The surface this nanobody covers is a short helix, a short strand and the loops around them, near the end of a sequence from a putative LRR receptor-like serine/threonine-protein kinase of Prunus yedoensis var. nudiflora. It offers a mix of hydrophobic side chains and exposed backbone.

Target sequence: MEFLGIVCGHQHKRVTVLDLQSRQLKGRLSPHIGNLSFVRTLHLQNNSFSSNIPQEIGHLFRLRKLDLGNSFFSGDIPVNISLCSSLEYLGLVGNNLSGKLPAEIGSLSMLQVLYARTI

Starting nanobody: QVQLVESGGGLVQAGGTLKLSCAASGSSIDDYVLAWYRQAPGKQRELVASILSDGSTAYADSVKGRFTISKDNAENTLYLRMNSLKPEDTAVYYCKALPEDSEEGGGYWGQGTQVTVSS

Co-folded model of the target and the binder:
Amino acid sequence: MEFLGIVCGHQHKRVTVLDLQSRQLKGRLSPHIGNLSFVRTLHLQNNSFSSNIPQEIGHLFRLRKLDLGNSFFSGDIPVNISLCSSLEYLGLVGNNLSGKLPAEIGSLSMLQVLYARTI
Amino acid sequence: QVQLVESGGGLVQAGGTLKLSCAASGSSIDDYVLAWYRQAPGKQRELVASILSDGSTAYADSVKGRFTISKDNAENTLYLRMNSLKPEDTAVYYCKALPEDSEEGGGYWGQGTQVTVSS
């Protein structure tokens, strides 16, 4: 099995990069993604998740880069994404989201790149 | 690229009112995430209020009911009306702008305006 895109930290072998872009992944993005508390980069773009974005994404307080583009995510953008206070990059385009960007995203003081126009 | 210049700060007695302005130039702010932040001496910079292109707003709990964020797209200006000011509101106030769909990184910050609330 080809298992690419996982990088662990040097001290505790914890996942810091999860890059599963363009892997033909399907189904629901698990709320357990929020348990990866050391993740700094989460790249899930170009898949076929077709589920809601779990509120538990907000548990990733070290997250700097989040790309969920082109993956058929549906429903609302969770307000809890504003809890990812280190976030620098947020990509949401190319999904079936409701188009309701929560104003709380203004709390992301480190955010430098936002792709959300077509939601 | 956008440049932001804050104005309207000053010294005011507790219970007073101030209106801050953030004049933008270089680009229209129509499709931007716009926010006011503040930083008191020895504290971290914190969100005060944000407003999105669709007019939706979010406020820090400490200012709800007292402060109002607004914008004038024709004047390319962001505002913060501050009522019932308290000494705890003393800080440098900054405006921030980030395009809602950014091709090239960059959140833009003003240089800040001082608000001092005396008892």

Numbering runs sequentially along each chain rather than following an antibody scheme. The nanobody's CDR1 and CDR2 loops and part of its framework gather around the target helix, Ala103 to Ser107, while CDR3 follows the next loop and the strand, Val113 to Tyr115. All structures and binding effects here are computed, not measured, and may be mistaken.

Each variant makes one swap in the nanobody and is compared with the parent, the best design so far.

## Threonine at 33

Problem: What does threonine in place of Val33, in CDR1, do?

Solution: It brings a predicted loss. Valine rests against target Ile105, whereas the variant has no reliable modelled pose. Threonine has nearly the same shape but trades a methyl for a hydroxyl, which probably suits this hydrophobic neighbour less well.

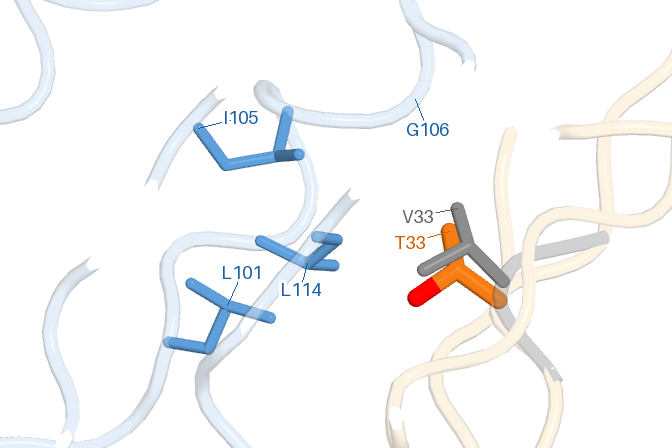
Threonine (orange) in place of Val33 (gray), with target Leu101, Ile105, Gly106 and Leu114 in blue. Each close-up shows one of several predicted models, with close polar atoms joined by dashes; the text counts only contacts that most of the models share.

## Aspartate at 100

Problem: How does aspartate in place of Glu100, in CDR3, fare?

Solution: The variant ranks far lower. Glu100 makes a backbone-to-backbone hydrogen bond with target Ala116, but with aspartate the nanobody cannot be placed confidently. The shorter side chain holds the same charge closer to the main chain, where it may disturb the loop.

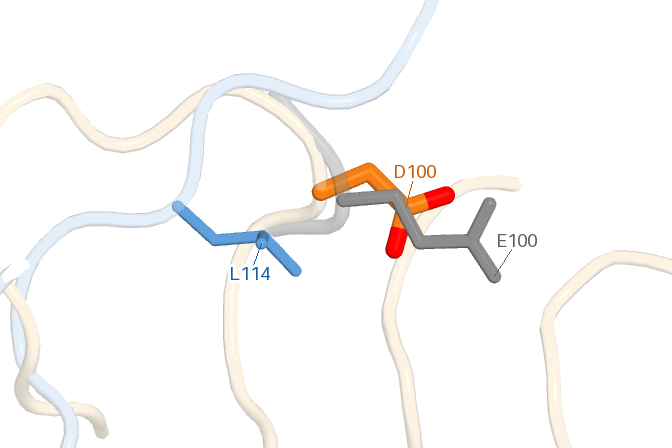
Aspartate in place of Glu100, overlaid on the parent's pose beside target Leu114.

## Methionine at 57

Problem: What follows from methionine in place of Thr57, in CDR2?

Solution: The predicted effect is neutral, and the parent stays. Both residues only graze target Ala103, so the longer, greasier side chain seems to find nothing more to hold.

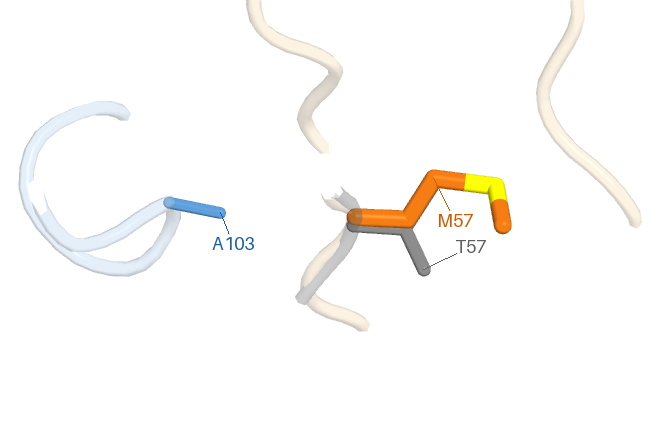
Methionine in place of Thr57, near target Ala103.

## Tyrosine at 98

Problem: Where does tyrosine in place of Leu98, in CDR3, rank?

Solution: Far lower than the parent. Leucine nestles against target Leu111, Gln112 and Leu114, and no dependable pose emerges with tyrosine. A rigid ring with a polar tip may be a poor match for this largely hydrophobic niche.

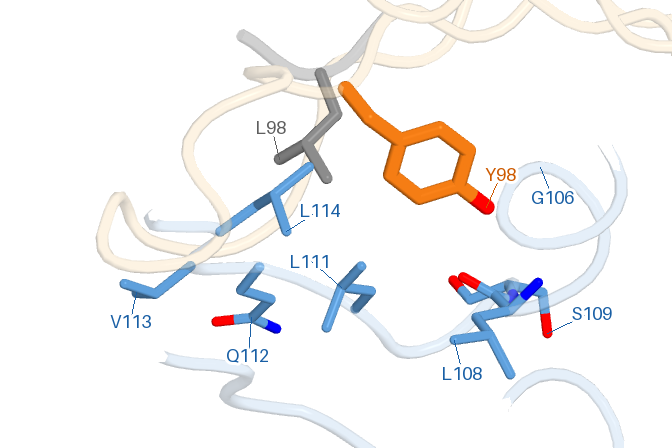
Tyrosine in place of Leu98, overlaid on the parent's pose with target Leu111, Gln112 and Leu114.

## Isoleucine at 33

Problem: What happens with isoleucine in place of Val33, in CDR1?

Solution: The predicted effect is negative. Valine's contact with target Ile105 gives way to an uncertain pose. Isoleucine is also hydrophobic and branched, so its extra carbon is the likely difficulty, suggesting little spare room.

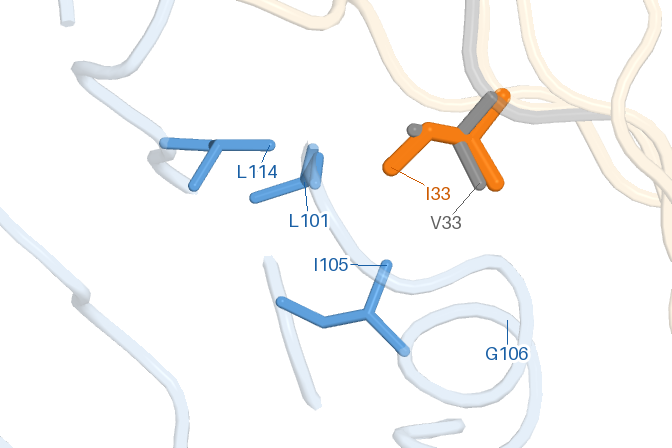
Isoleucine in place of Val33, among target Leu101, Ile105, Gly106 and Leu114.

## Alanine at 33

Problem: And alanine in place of Val33?

Solution: The predicted loss is large, and the model settles on no clear pose. Alanine probably cannot reach target Ile105 as valine does. With smaller, larger and more polar residues all ranking lower, both size and hydrophobicity appear to matter here.

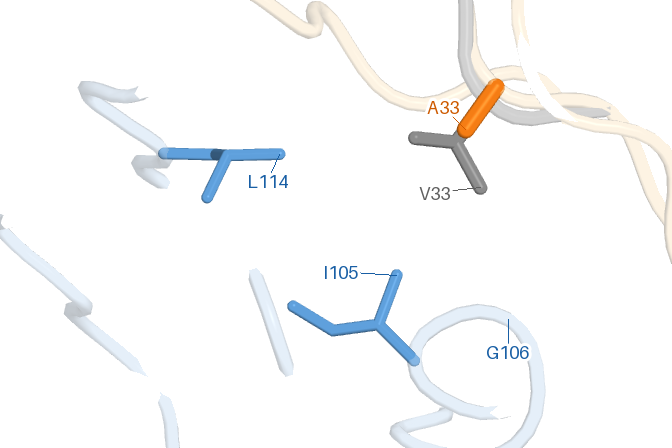
Alanine in place of Val33, set on the parent's pose with target Ile105, Gly106 and Leu114.

## Tyrosine at 96

Problem: How does tyrosine in place of Lys96, at the base of CDR3, compare?

Solution: It ranks much lower. Lysine hydrogen-bonds to the backbone of target Leu108 and Ser109, while tyrosine's contacts cannot be assigned with confidence. A flexible chain ending in an amine suits backbone carbonyls, and a stiff ring is unlikely to reproduce that geometry.

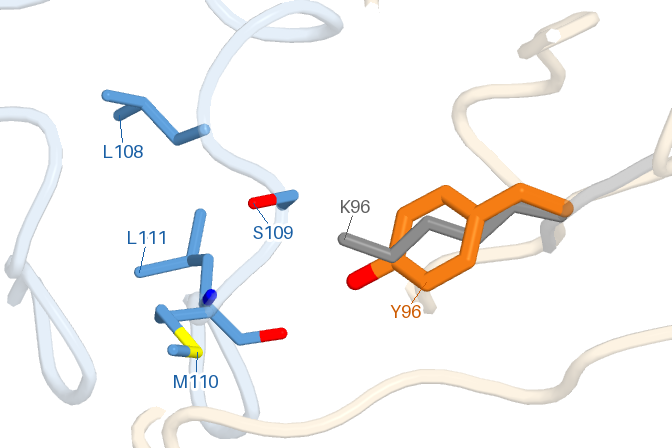
Tyrosine in place of Lys96, overlaid on the parent's pose along target Leu108 to Leu111.

## Proline at 106

Problem: What is the effect of proline in place of Gly106, in the nanobody's CDR3?

Solution: This swap gives a predicted loss. Glycine's backbone hydrogen-bonds with that of target Gln112, and the proline variant has no trustworthy pose. Proline lacks an amide hydrogen and restricts backbone angles, either of which could spoil that pairing.

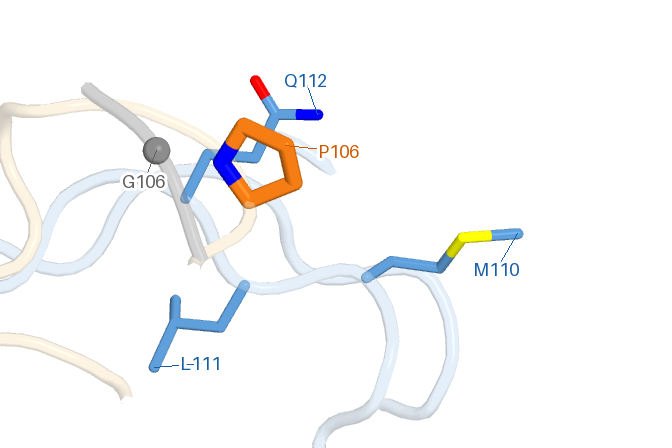
Proline in place of nanobody Gly106, set on the parent's pose with target Met110, Leu111 and Gln112.

## Tryptophan at 98

Problem: What does tryptophan in place of Leu98 bring to CDR3?

Solution: A large predicted loss. Leucine's fit against target Leu111, Gln112 and Leu114 has no convincing counterpart in the variant. Tryptophan offers plenty of hydrophobic surface, but its double ring is probably too bulky.

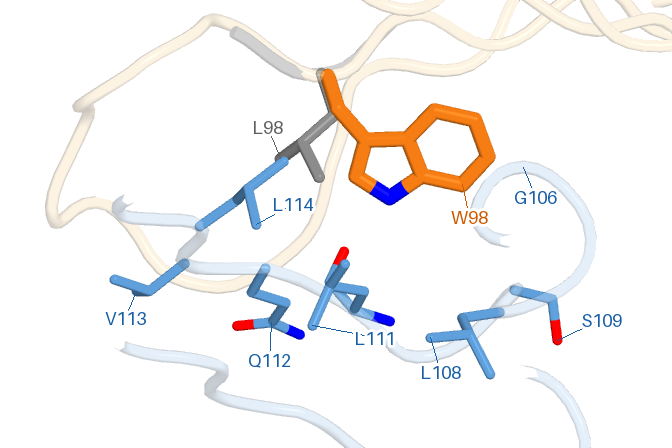
Tryptophan in place of Leu98, overlaid on the parent's pose with target Leu108, Leu111, Gln112 and Leu114.

## Glutamine at 98

Problem: How about glutamine in place of Leu98?

Solution: The predicted effect is strongly negative. The pose becomes uncertain, although glutamine is close to leucine in size. Its polar amide presumably makes a poor partner for target Leu111 and Leu114. Together with the aromatic swaps, this points to a need for a medium-sized aliphatic side chain.

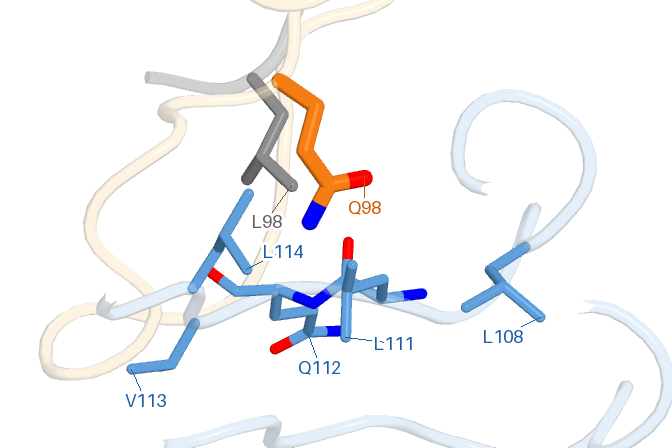
Glutamine in place of Leu98, set on the parent's pose beside target Leu111 to Leu114.

## Isoleucine at 50

Problem: Where does isoleucine in place of Ser50, in CDR2, leave the design?

Solution: It ranks far lower. Serine hydrogen-bonds to the backbone of target Ala103, at the start of the helix, and the variant lacks a reliable pose. Isoleucine removes the hydroxyl and adds bulk, and either change could be responsible.

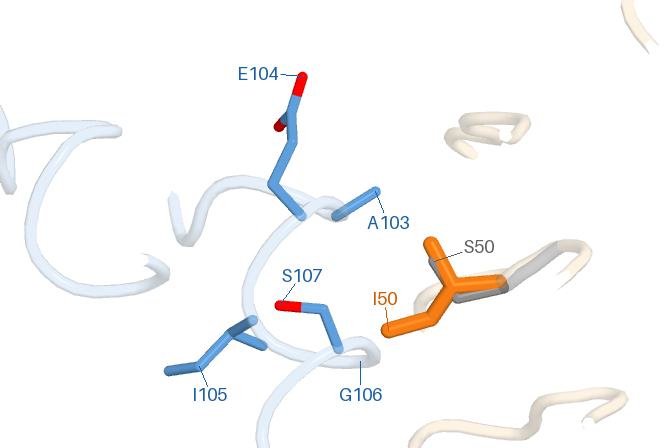
Isoleucine in place of Ser50, overlaid on the parent's pose along target Ala103 to Ser107.

## Methionine at 50

Problem: What comes of methionine in place of Ser50?

Solution: The result is a large predicted loss, with no well-defined pose. Methionine is more flexible than isoleucine but equally unable to replace serine's bond to target Ala103. Both swaps suggest that this spot calls for something small and polar.

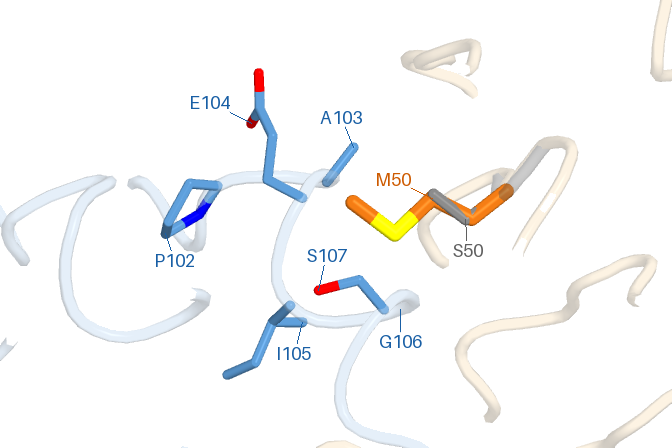
Methionine in place of Ser50, set on the parent's pose along target Pro102 to Ser107.

## Asparagine at 56

Problem: How does asparagine in place of Ser56, in CDR2, rank?

Solution: About level with the parent, so the swap is not kept. Serine only brushes target Leu101 and Ala103, while asparagine hydrogen-bonds to the backbone of the former and leans on the latter. The added contacts bring no clear predicted gain, perhaps because the amide gives up bonds to water to make them.

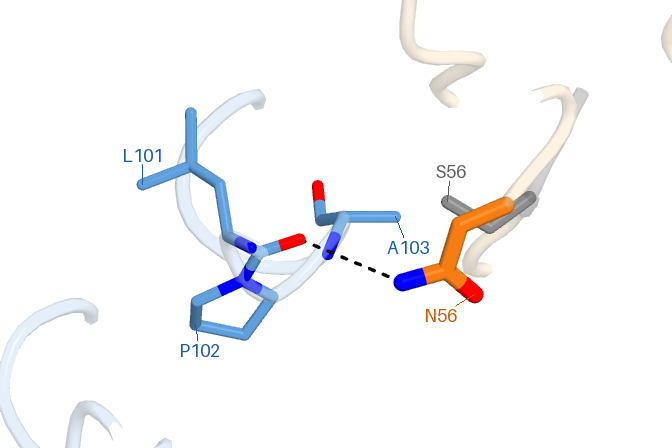
Asparagine in place of Ser56, with target Leu101, Pro102 and Ala103.

## Isoleucine at 100

Problem: What happens with isoleucine in place of Glu100, in CDR3?

Solution: The predicted gain is large, and this variant becomes the parent. Position 100 loses its backbone bond to target Ala116, and isoleucine only skims target Leu114. Meanwhile, nanobody Asp101 takes over from Ser102 in pairing with that leucine's backbone.

So light a touch hardly explains the gain alone, and the loop seems to realign along the strand. Since aspartate ranks far lower here, removing charge near a hydrophobic residue may also help.

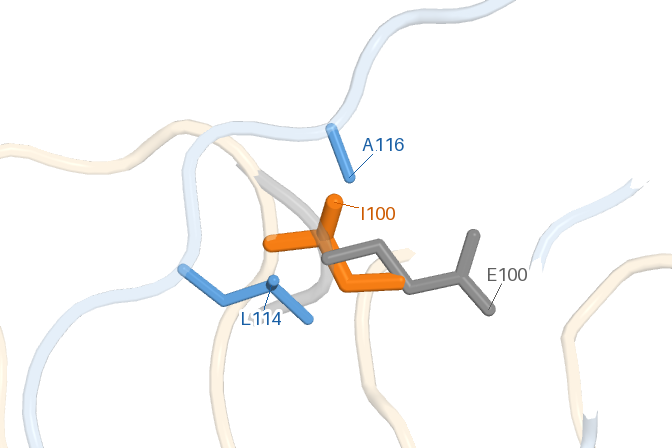
Isoleucine in place of Glu100, with target Leu114 and Ala116.

## Lysine at 52

Problem: With Ile100 carried forward, what does lysine in place of Leu52, in CDR2, do?

Solution: The variant ranks much lower than its parent. Leucine lies against target Leu101 and Ala103, whereas lysine leaves the pose in doubt. Burying a charge against these nonpolar side chains is probably costly.

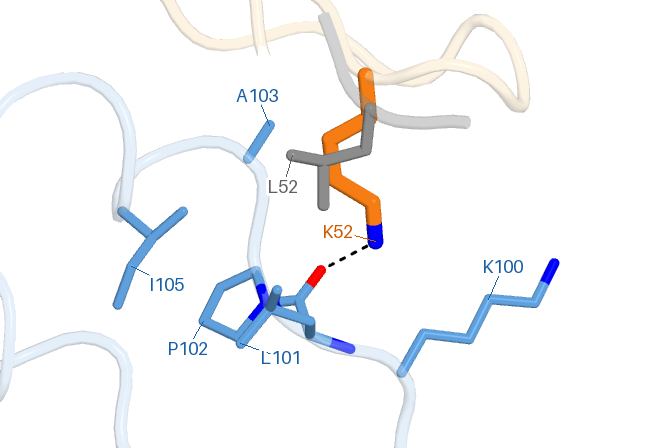
Lysine in place of Leu52, near target Lys100, Leu101, Ala103 and Ile105.

## Leucine at 99

Problem: On the same parent, how does leucine in place of Pro99, in CDR3, fare?

Solution: The predicted effect is positive, and the swap is kept. Proline makes only glancing contact with target Leu114, and leucine has no consistent contact of its own. Its neighbours change, however: Ile100 now presses against target Leu114, and the backbone of nanobody Glu103 regains a hydrogen bond to target Tyr115 seen in the starting design. Removing proline's constraint may let the loop settle against the strand.

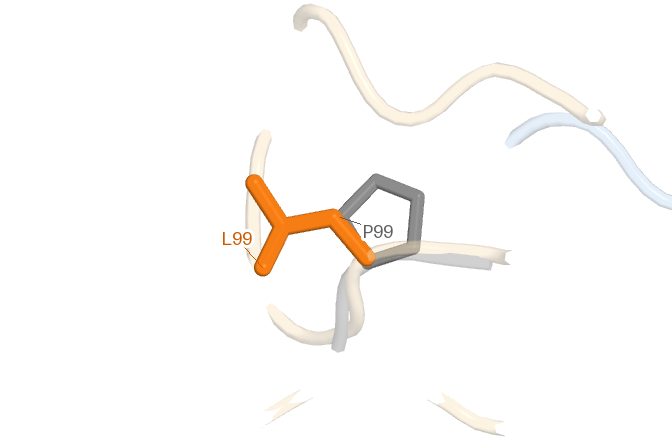
Leucine in place of Pro99, with no target residue close enough to be drawn.

## What this target wants

The best design carries isoleucine in place of Glu100 and leucine in place of Pro99. It ranks far higher than the start, and its interface is predicted with moderate confidence.

Final nanobody: QVQLVESGGGLVQAGGTLKLSCAASGSSIDDYVLAWYRQAPGKQRELVASILSDGSTAYADSVKGRFTISKDNAENTLYLRMNSLKPEDTAVYYCKALLIDSEEGGGYWGQGTQVTVSS

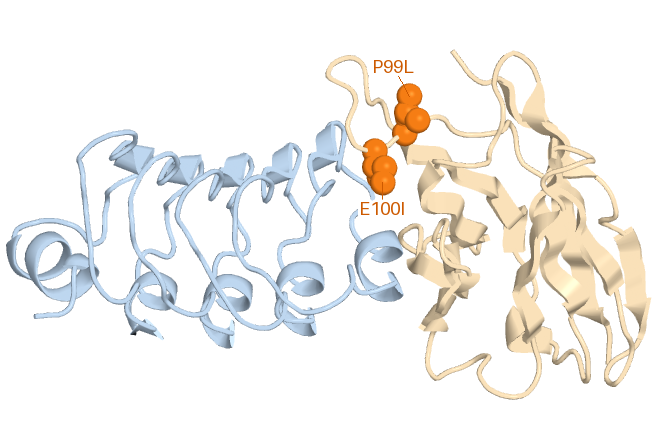
The final complex, with the target in pale blue, the nanobody in pale orange and its Leu99 and Ile100 side chains as orange spheres.

The predictions favor closely fitted aliphatic side chains on the target's hydrophobic patches: Val33 on target Ile105, Leu52 on target Leu101 and Ala103, and Leu98 on target Leu111 and Leu114.

They also favor polar groups that reach the target's backbone, namely a small hydroxyl at nanobody position 50 and lysine's amine at 96. The nanobody's Tyr37 adds hydrogen bonds, and its Leu47, Ala58 and Trp109 add packing around the helix and following loop, though no swap tests these positions.

Along the strand, the preferred CDR3 pairs backbone to backbone, through Asp101 with target Leu114 and Gly106 with target Gln112. It has hydrophobic isoleucine at 100 and leucine rather than proline at 99. In CDR2, the swaps at 56 and 57 make little difference.

In the nanobody, the predictions argue against resizing Val33 or making it polar, bulky hydrophobic residues at 50, lysine at 52, aromatic rings at 96 or 98, a polar amide at 98, an acid at 100 and proline at 106.